# Designing an antibody Fv against a gamma-butyrobetaine hydroxylase-like domain

The target is a gamma-butyrobetaine hydroxylase-like N-terminal domain-containing protein from Gammaproteobacteria.

Target sequence (residues cited without a prefix): MYIVNKLHYHTVSKALDIYFDDDQVFTLSCEYLRTHSPSAEVQGHGNQSKDPLNLVLNKQEVAIKKLEPVGHYAVRLIFDDGHDSGLYSWQYLRALSEEKAERWQRYQARIEEYHANQDRIPIKFTP

Starting Fv (H: for heavy, L: for light, each numbered sequentially): VH: QVQLQQPGAELVKPGASVKLSCKASGYTDTSLNMNWVKQRPGQGLEWIGNIFTVIDSINYNEKFKRKATLTVDTSSSTAYMQLSSLTSDDSAVYYCVRWEYGDPDPVYWGQGTLVTVSA VL: DIVMTQAAPSVSVTPGESVSISCRSSKSLQLDDGINLLYWFLQRPGQSPQLLIYRASNRASGVPDRFSGSGSGTAFTLRISRVEAEDVGVYYCLQNFQLPYTFGAGTKLELK

A model of the two together, with the target as the first chain:
């Protein structure tokens, strides 16, 4: 069982430092947190995979506007794009932290695939 | 074992202020998350507010926002609640309550401080 | 604010029999990982409240197995089997899902 004893948000780098009670510290970007939000909007209903069903795009500049406590078990992250439905449990923050490289690589591959499919759209019309 | 030490009683005059203390001792020193709860005689429980040090926030129930002021002194492991402009409605037992996310006992209550407001 | 409703202000039970105490919330208390942020406390006469059940269904240390919590979302139940004299007191539910944290009004358990 993982316990977070401190969260420190860096407004310039738009990153969240997460201090666990086992003395490990992880840094997660706002973009990573936003694109991997645990909300149903991002995860999709009934999602059992580690990857969100819904691909969230264009969040390179997103910032955290506010943090709110939830049950001393989780934190609500309120982003400046209006997304506030993600409740990040200590266990989920730990999973995101430990699996960051793998999750981010898969996300970037999905982004590349999405853009490649955009180039295949026929645009030719007869005048 | 986590222990929360509160004074047993405070007798105060109407219009005055009182500062209630809650000294934490024991085994979880990583934060001073502390909640405060009011109970009037023969009545139920009301959450006043908390300090949540994970994100350095101080949160108040709107009912108590102008009545209570919460602070902590980390060097002495002591949380404080100041009650201002006391009236008879403030006569109650005030508990400090510590929430921990852990097994097996994630919630600890102080013994309470009885505040009596009388002329 | 999330309203916590304990519909019964009191219950009377014959020693050795069972009783259930209900608590309903005006909003779901369930996190996306399935955890419900609902707590049960017992306040015996003249004492401070003590934790019985945390996160809807987990017994606190030293709480007998005749106490059990169940429910999810908006509806929760505390069940007490083989009720004993030491179980007399007021039972409160609490949510810490959303600020402000709120208690139910309490259910007083009495022996017949």
């Amino acid at each position: 069982m993982y316990i977070v004893n401190k969260l420190h948000y860096h407004t310039v780098s738009k990153a969240l430092d997460i201090y666990f009670d086992d003395d490990q510290v992880f840094t997660l970007s706002c973009e990573y947190l936003r694109t991997h939000s645990p909300s149903a909007e991002v995860q999709g209903h009934g999602n059992q995979s580690k990857d969100p069903l819904n691909l969230v795009l264009n969040k390179q500049e997103v910032a955290i506007k506010k943090l709110e406590p939830v049950g001393h078990y989780a934190v609500r992250l309120i982003f400046d794009d209006g997304h506030d439905s993600g409740l990040y449990s200590w266990q989920y923050l730990r999973a995101l932290s430990e699996e960051k490289a793998e999750r981010w690589q898969r996300y970037q591959a999905r982004i590349e695939e999405y853009h490649a499919n955009q180039d295949r759209i026929p645009i030719k019309f007869t005048p | 074992q986590v222990q929360l030490q509160q004074p047993g009683a405070e007798l105060v005059k109407p219009g005055a202020s009182v500062k209630l203390s809650c000294k934490a001792s024991g085994y979880t020193d990583t934060s001073l998350n502390m909640n405060w709860v009011k109970q009037r005689p023969g009545q139920g429980l009301e959450w006043i507010g908390n300090i949540f040090t994970v994100i350095d926030s101080i949160n108040y129930n709107e009912k108590f926002k102008r009545k209570a002021t919460l602070t902590v002194d980390t060097s002495s492991s002591t949380a404080y609640m100041q009650l201002s402009s006391l009236t008879s409605d403030d006569s109650a037992v005030y508990y400090c309550v510590r929430w921990e996310y852990g097994d097996p006992d994630p919630v600890y209550w102080g013994q309470g401080t009885l505040v009596t407001v009388s002329a | 604010d999330i309203v916590m409703t304990q519909a019964a202000p009191s219950v009377s039970v014959t020693p050795g029999e069972s009783v259930s105490i209900s608590c309903r919330s005006s909003k779901s208390l369930q996190l996306d990982d399935g955890i419900n942020l609902l707590y049960w406390f017992l306040q015996r006469p003249g004492q401070s409240p003590q934790l019985l059940i945390y996160r809807a269904s987990n017994r606190a240390s030293g709480v007998p197995d005749r106490f059990s919590g169940s429910g999810s979302g908006t509806a929760f139940t505390l069940r007490i089997s083989r009720v004993e004299a030491e179980d007399v007191g007021v039972y409160y539910c609490l949510q810490n899902f959303q600020l402000p944290y709120t208690f139910g009004a309490g259910t007083k358990l009495e022996l017949k």

All structures and changes in binding here come from computation, not measurement.

## CDR-H2 and the surrounding loops

The first mutant, L:R55->K, is classified as neutral for predicted affinity. The CDR-L2 arginine has no stable target contact, while lysine rests against Y73. Meanwhile H:Y101 loses its packing with M1 and W90, so gain and loss may cancel. The starting design remains the incumbent, the best so far, on which each mutant is built.

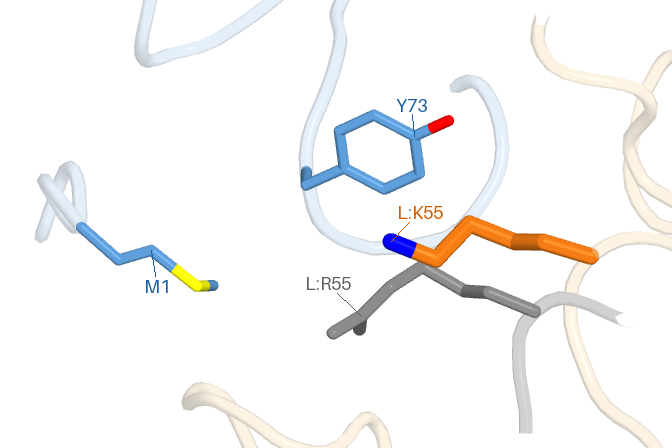
L:R55->K near M1 and Y73, with the old side chain gray, the new one orange and target residues blue. Only one of the repeated predictions is pictured each time, with dashes for its possible hydrogen bonds; the text goes by what most predictions agree on, which may be fewer bonds.

For H:V54->W + L:Y39->H + L:F97->N, the model expects binding to fall sharply. In the incumbent, H:V54 sits against N5, K6, L7 and W90 and shares a backbone hydrogen bond with L7. L:F97 covers L87, and L:Y39 has no lasting contact. Tryptophan may be too large and asparagine too polar, but the mutant cannot be placed reliably on the target.

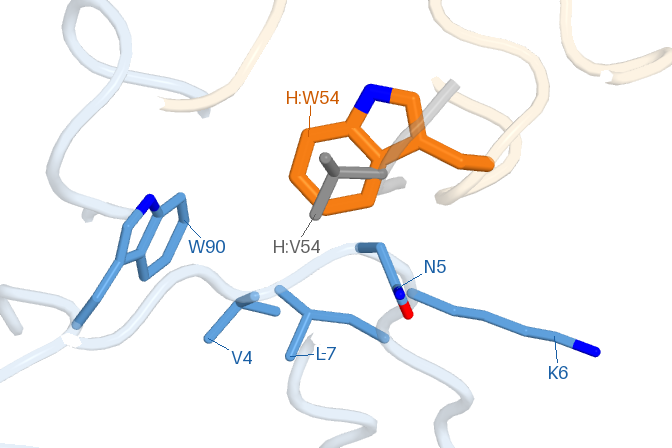
H:V54->W beside N5, K6, L7 and W90.

With H:F52->Y + H:V54->P + H:W99->H in place, predicted engagement is worse than the incumbent's. Tyrosine keeps the phenylalanine's contacts with P69 and H72 but loses W90. Proline retains the L7 hydrogen bond without valine's packing, and histidine only grazes H72, where tryptophan packed. Packing thins at all three sites, so the blame cannot be assigned.

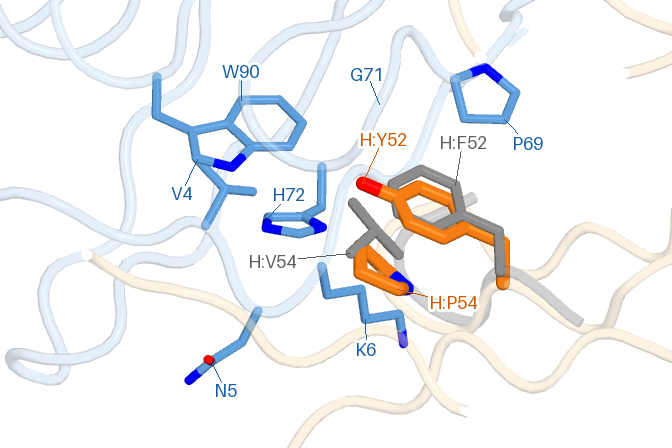
H:V54->P + H:F52->Y near N5, P69, H72 and W90.

If H:T53->A + H:I55->Y + L:L37->N is applied, binding is predicted to go down steeply. H:T53 only brushes K6, but H:I55 lies against L7, L67 and E68, and L:L37 against V70. Adding polar groups to two largely hydrophobic contacts could be costly, though there is no dependable mutant structure to check.

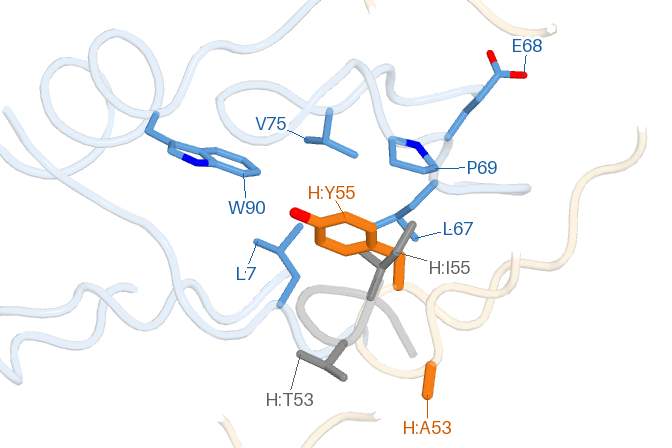
H:I55->Y + H:T53->A near L7, L67 and E68.

The computed verdict on H:N50->F + H:V54->Y + H:D103->M is strongly affinity-reducing, and no convincing complex emerges. H:N50 has no regular target contact and H:D103 hardly reaches M1, leaving H:V54 as the only well-packed residue replaced. An aromatic there may again crowd the backbone pairing with L7, but the other substitutions could also contribute.

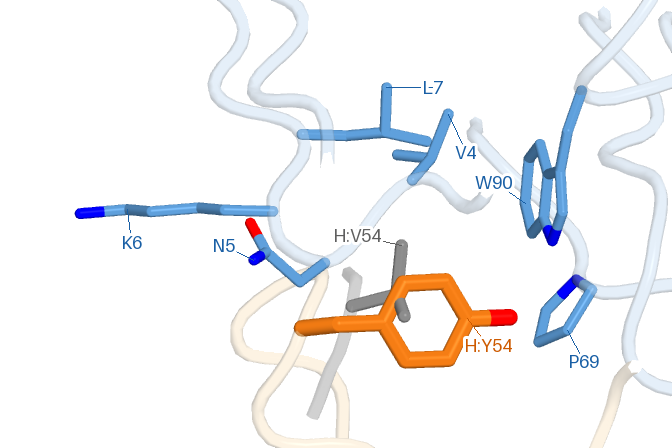
H:V54->Y beside N5, K6, L7 and W90.

The mutant H:S57->I also falls in the strongly affinity-reducing class of predictions. Serine only skims P69, yet with isoleucine the binding mode becomes uncertain. So light a contact does not explain the loss; perhaps CDR-H2 needs a small or polar residue here to keep its shape.

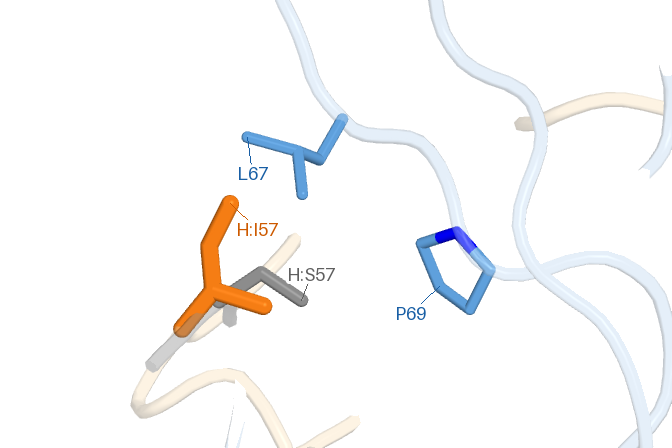
H:S57->I near L67 and P69.

For H:T30->L + H:V54->K + L:D32->T, the model expects a large drop in binding. H:T30 lightly touches N5, as L:D32 does P38 and S39. Lysine would put a long, charged chain in valine's snug site. That is a plausible cause, but it is not isolated, and the mutant yields no trustworthy structure.

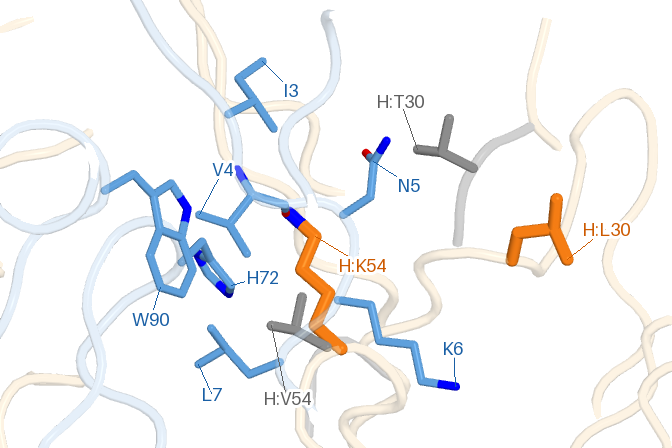
H:V54->K + H:T30->L near N5, K6, L7 and W90.

## The light chain around P69 and L87

With L:L99->Y in place, the target is predicted to be held less well than by the incumbent. Both side chains meet P69, but H:F52 loses W90, H:I55 loses E68 and L:L31 loses Y73. The larger ring may shift how the whole Fv sits.

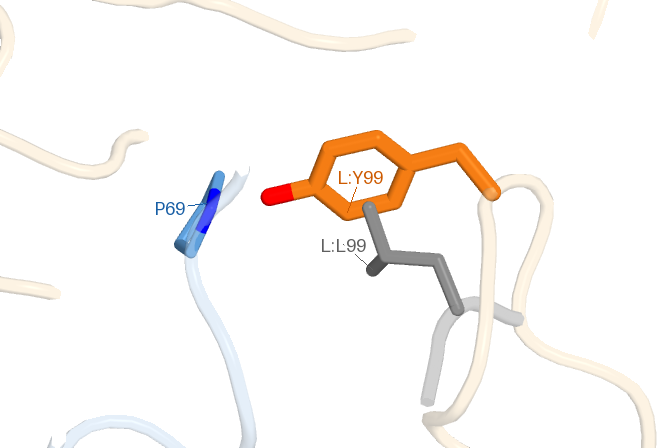
L:L99->Y beside P69.

If L:Y39->D is applied, modelled binding stays about flat. Neither residue contacts the target consistently, which may be why such a different side chain is tolerated. L:R55 gains packing with Y73 to no clear benefit, and the incumbent stays.

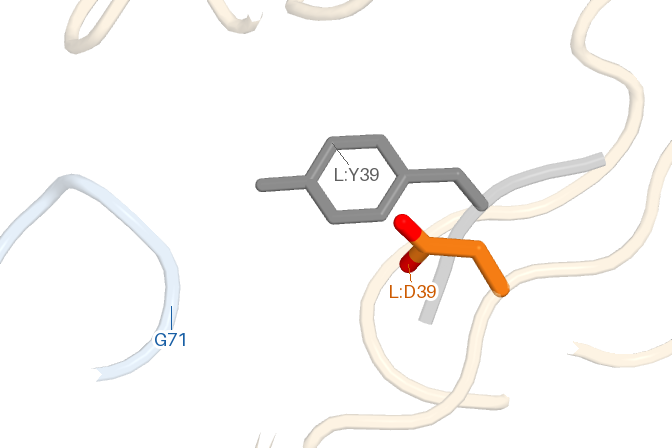
L:Y39->D near G71.

The prediction for L:F97->W is affinity-neutral. Tryptophan preserves the packing against L87, and the position gains a backbone hydrogen bond to R76. Either aromatic seems to suit this hydrophobic spot, and the substitution is not carried forward.

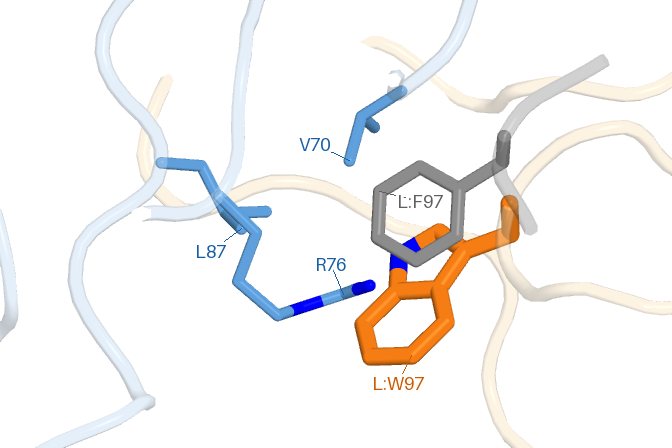
L:F97->W near V70, R76 and L87.

## The L7 strand and the CDR3 loops

The mutant H:V54->P is classified as enhancing predicted affinity and becomes the incumbent. Proline gives up valine's packing with N5, K6 and L7 but keeps W90 and the L7 backbone hydrogen bond. Elsewhere, H:D56 gains packing with K6 and L:D32 with P38. Proline restricts the backbone and may hold the loop ready to pair with the target's strand. The earlier loss with this proline therefore probably reflects its companion substitutions or their combination.

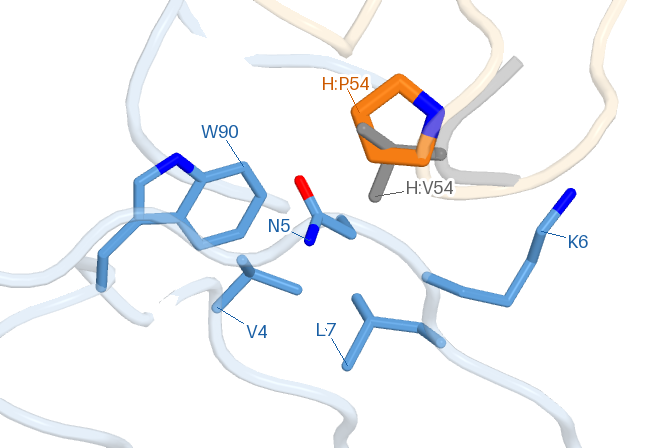
H:V54->P beside N5, K6, L7 and W90.

For H:P54->I + L:N96->I, the model expects binding to fall a long way. H:I54 recovers valine's contacts, and L:I96 keeps asparagine's packing and backbone hydrogen bond with G71. However, H:T30 loses a hydrogen bond to N5, H:F52 loses W90 and H:I55 loses E68. Extra local packing can thus accompany a poorer overall fit, and either substitution could be responsible.

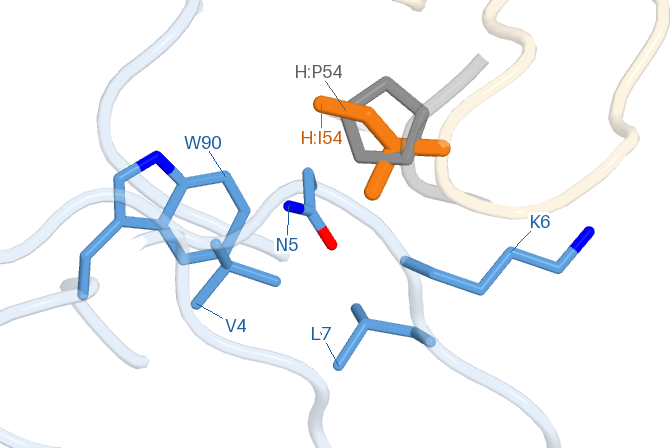
H:P54->I beside N5, K6, L7 and W90.

With L:Y101->T in place, computed engagement is far worse than the incumbent's. This CDR-L3 tyrosine hydrogen-bonds to the backbone of P69. Threonine also has a hydroxyl but makes no steady contact, presumably because it is too short. H:P54 also loses W90, and L:D32 loses P38.

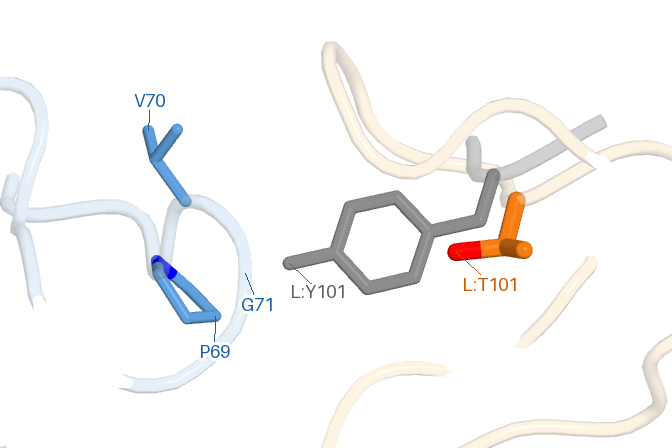
L:Y101->T near P69, V70 and G71.

If H:N33->G + H:Y101->R + L:L99->F is applied, binding is expected to go down sharply. H:Y101 packs with M1, I3, H72 and Y73 and makes a backbone hydrogen bond to H72, whereas arginine reaches only I3 and N5. Glycine removes faint contacts with G71 and H72, while phenylalanine keeps leucine's E68 and P69. H:I55 gains P69, but H:F52 and H:P54 both leave W90. Losing the tyrosine ring is a likely, though unisolated, cause.

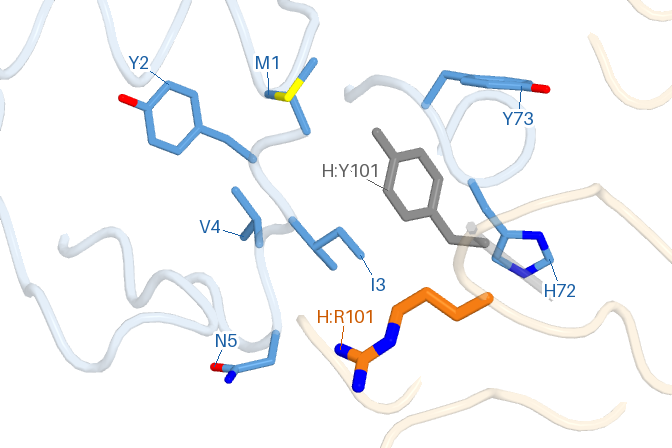
H:Y101->R near M1, I3, N5, H72 and Y73.

## The L67 patch and the H72 loop

The computed verdict on H:I55->F is affinity-reducing. Phenylalanine keeps isoleucine's L7, L67 and E68 and adds P69, V75 and W90. However, H:F52 and H:P54 lose W90, and H:T30 loses its hydrogen bond to N5. The ring seems to fill this patch at its neighbors' expense.

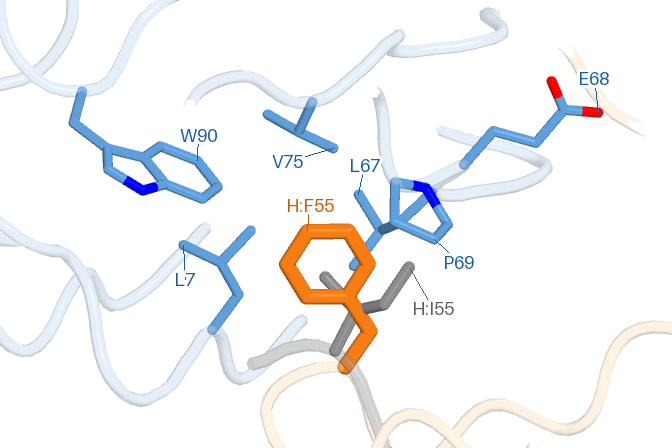
H:I55->F among L7, L67, E68, P69, V75 and W90.

The mutant H:S31->N + H:W99->H is predicted to be affinity-enhancing and replaces the incumbent. Where serine only grazes V4 and N5, the longer asparagine hydrogen-bonds to N5 and the V4 backbone. Histidine keeps tryptophan's packing with H72, and backbone hydrogen bonds appear from H:H99 to H72 and from H:G102 to Y73. These polar gains apparently outweigh the loss of the H:T30 bond to N5 and some light-chain packing, though neither substitution can take sole credit.

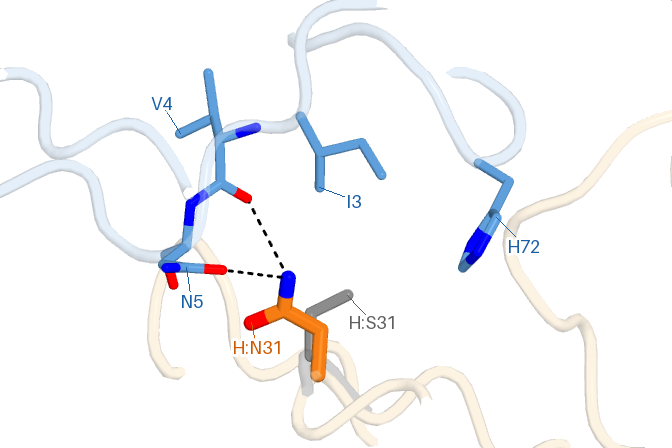
H:S31->N near I3, V4, N5 and H72.

For H:N33->D + H:I55->F + L:Q30->R, the model expects binding to rise, and all three are kept. Aspartate retains asparagine's hydrogen bond to H72 without its packing, and neither residue at L:30 has a stable contact. Phenylalanine adds P69 and W90 to isoleucine's contacts, while H:F52 again loses W90. H:N31 shifts its N5 bond to that residue's backbone, and H:E100 and H:Y101 gain hydrogen bonds to H72 and V4, respectively. Since H:I55->F alone lowers predicted binding in the previous incumbent, either its new surroundings accommodate it or its companions offset its cost.

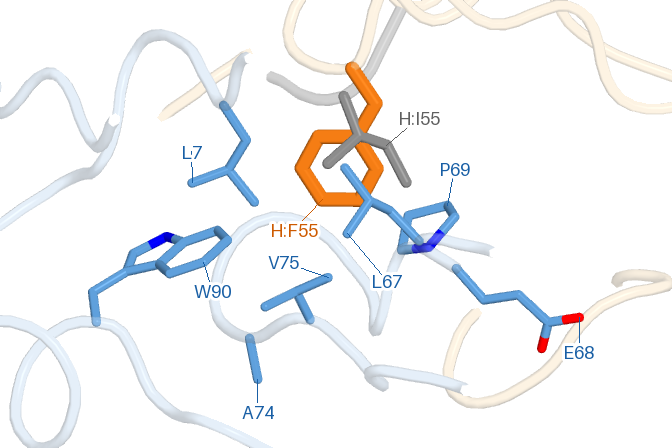
H:I55->F among L7, L67, P69, A74, V75 and W90.

## The interface as a whole

The best design carries H:S31->N + H:N33->D + H:V54->P + H:I55->F + H:W99->H + L:Q30->R. It is predicted to bind far better than the start, with a confidently modelled interface.

Final Fv: VH: QVQLQQPGAELVKPGASVKLSCKASGYTDTNLDMNWVKQRPGQGLEWIGNIFTPFDSINYNEKFKRKATLTVDTSSSTAYMQLSSLTSDDSAVYYCVRHEYGDPDPVYWGQGTLVTVSA VL: DIVMTQAAPSVSVTPGESVSISCRSSKSLRLDDGINLLYWFLQRPGQSPQLLIYRASNRASGVPDRFSGSGSGTAFTLRISRVEAEDVGVYYCLQNFQLPYTFGAGTKLELK

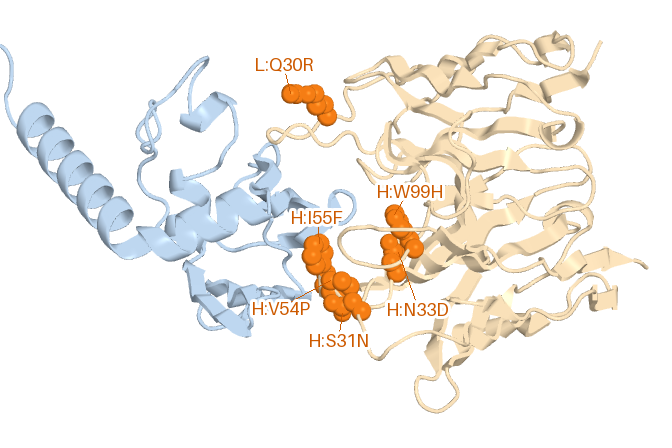
The final complex, with the target pale blue, the binder pale orange and side chains that differ from the start as orange spheres.

The predictions favor a CDR-H2 that pairs with the L7 backbone, with proline at H:54, a hydrophobic residue at H:55 against L7 and L67, H:F52 against P69 and H72, and H:D56 in a salt bridge with K6. Around N5 and H72 they favor the hydrogen-bonding side chains H:N31, H:D33 and H:H99, beside the H:Y101 ring. Those three, like H:F55, are supported only in combination.

On the light chain, they favor tyrosine at L:101, an aromatic at L:97 over L87, leucine at L:99 against P69, and the L:N96 backbone paired with G71. The clearest things to avoid are isoleucine at H:57, threonine at L:101 and tyrosine at L:99. Large or charged residues at H:54 and arginine at H:101 also look risky, although they appear only alongside other substitutions.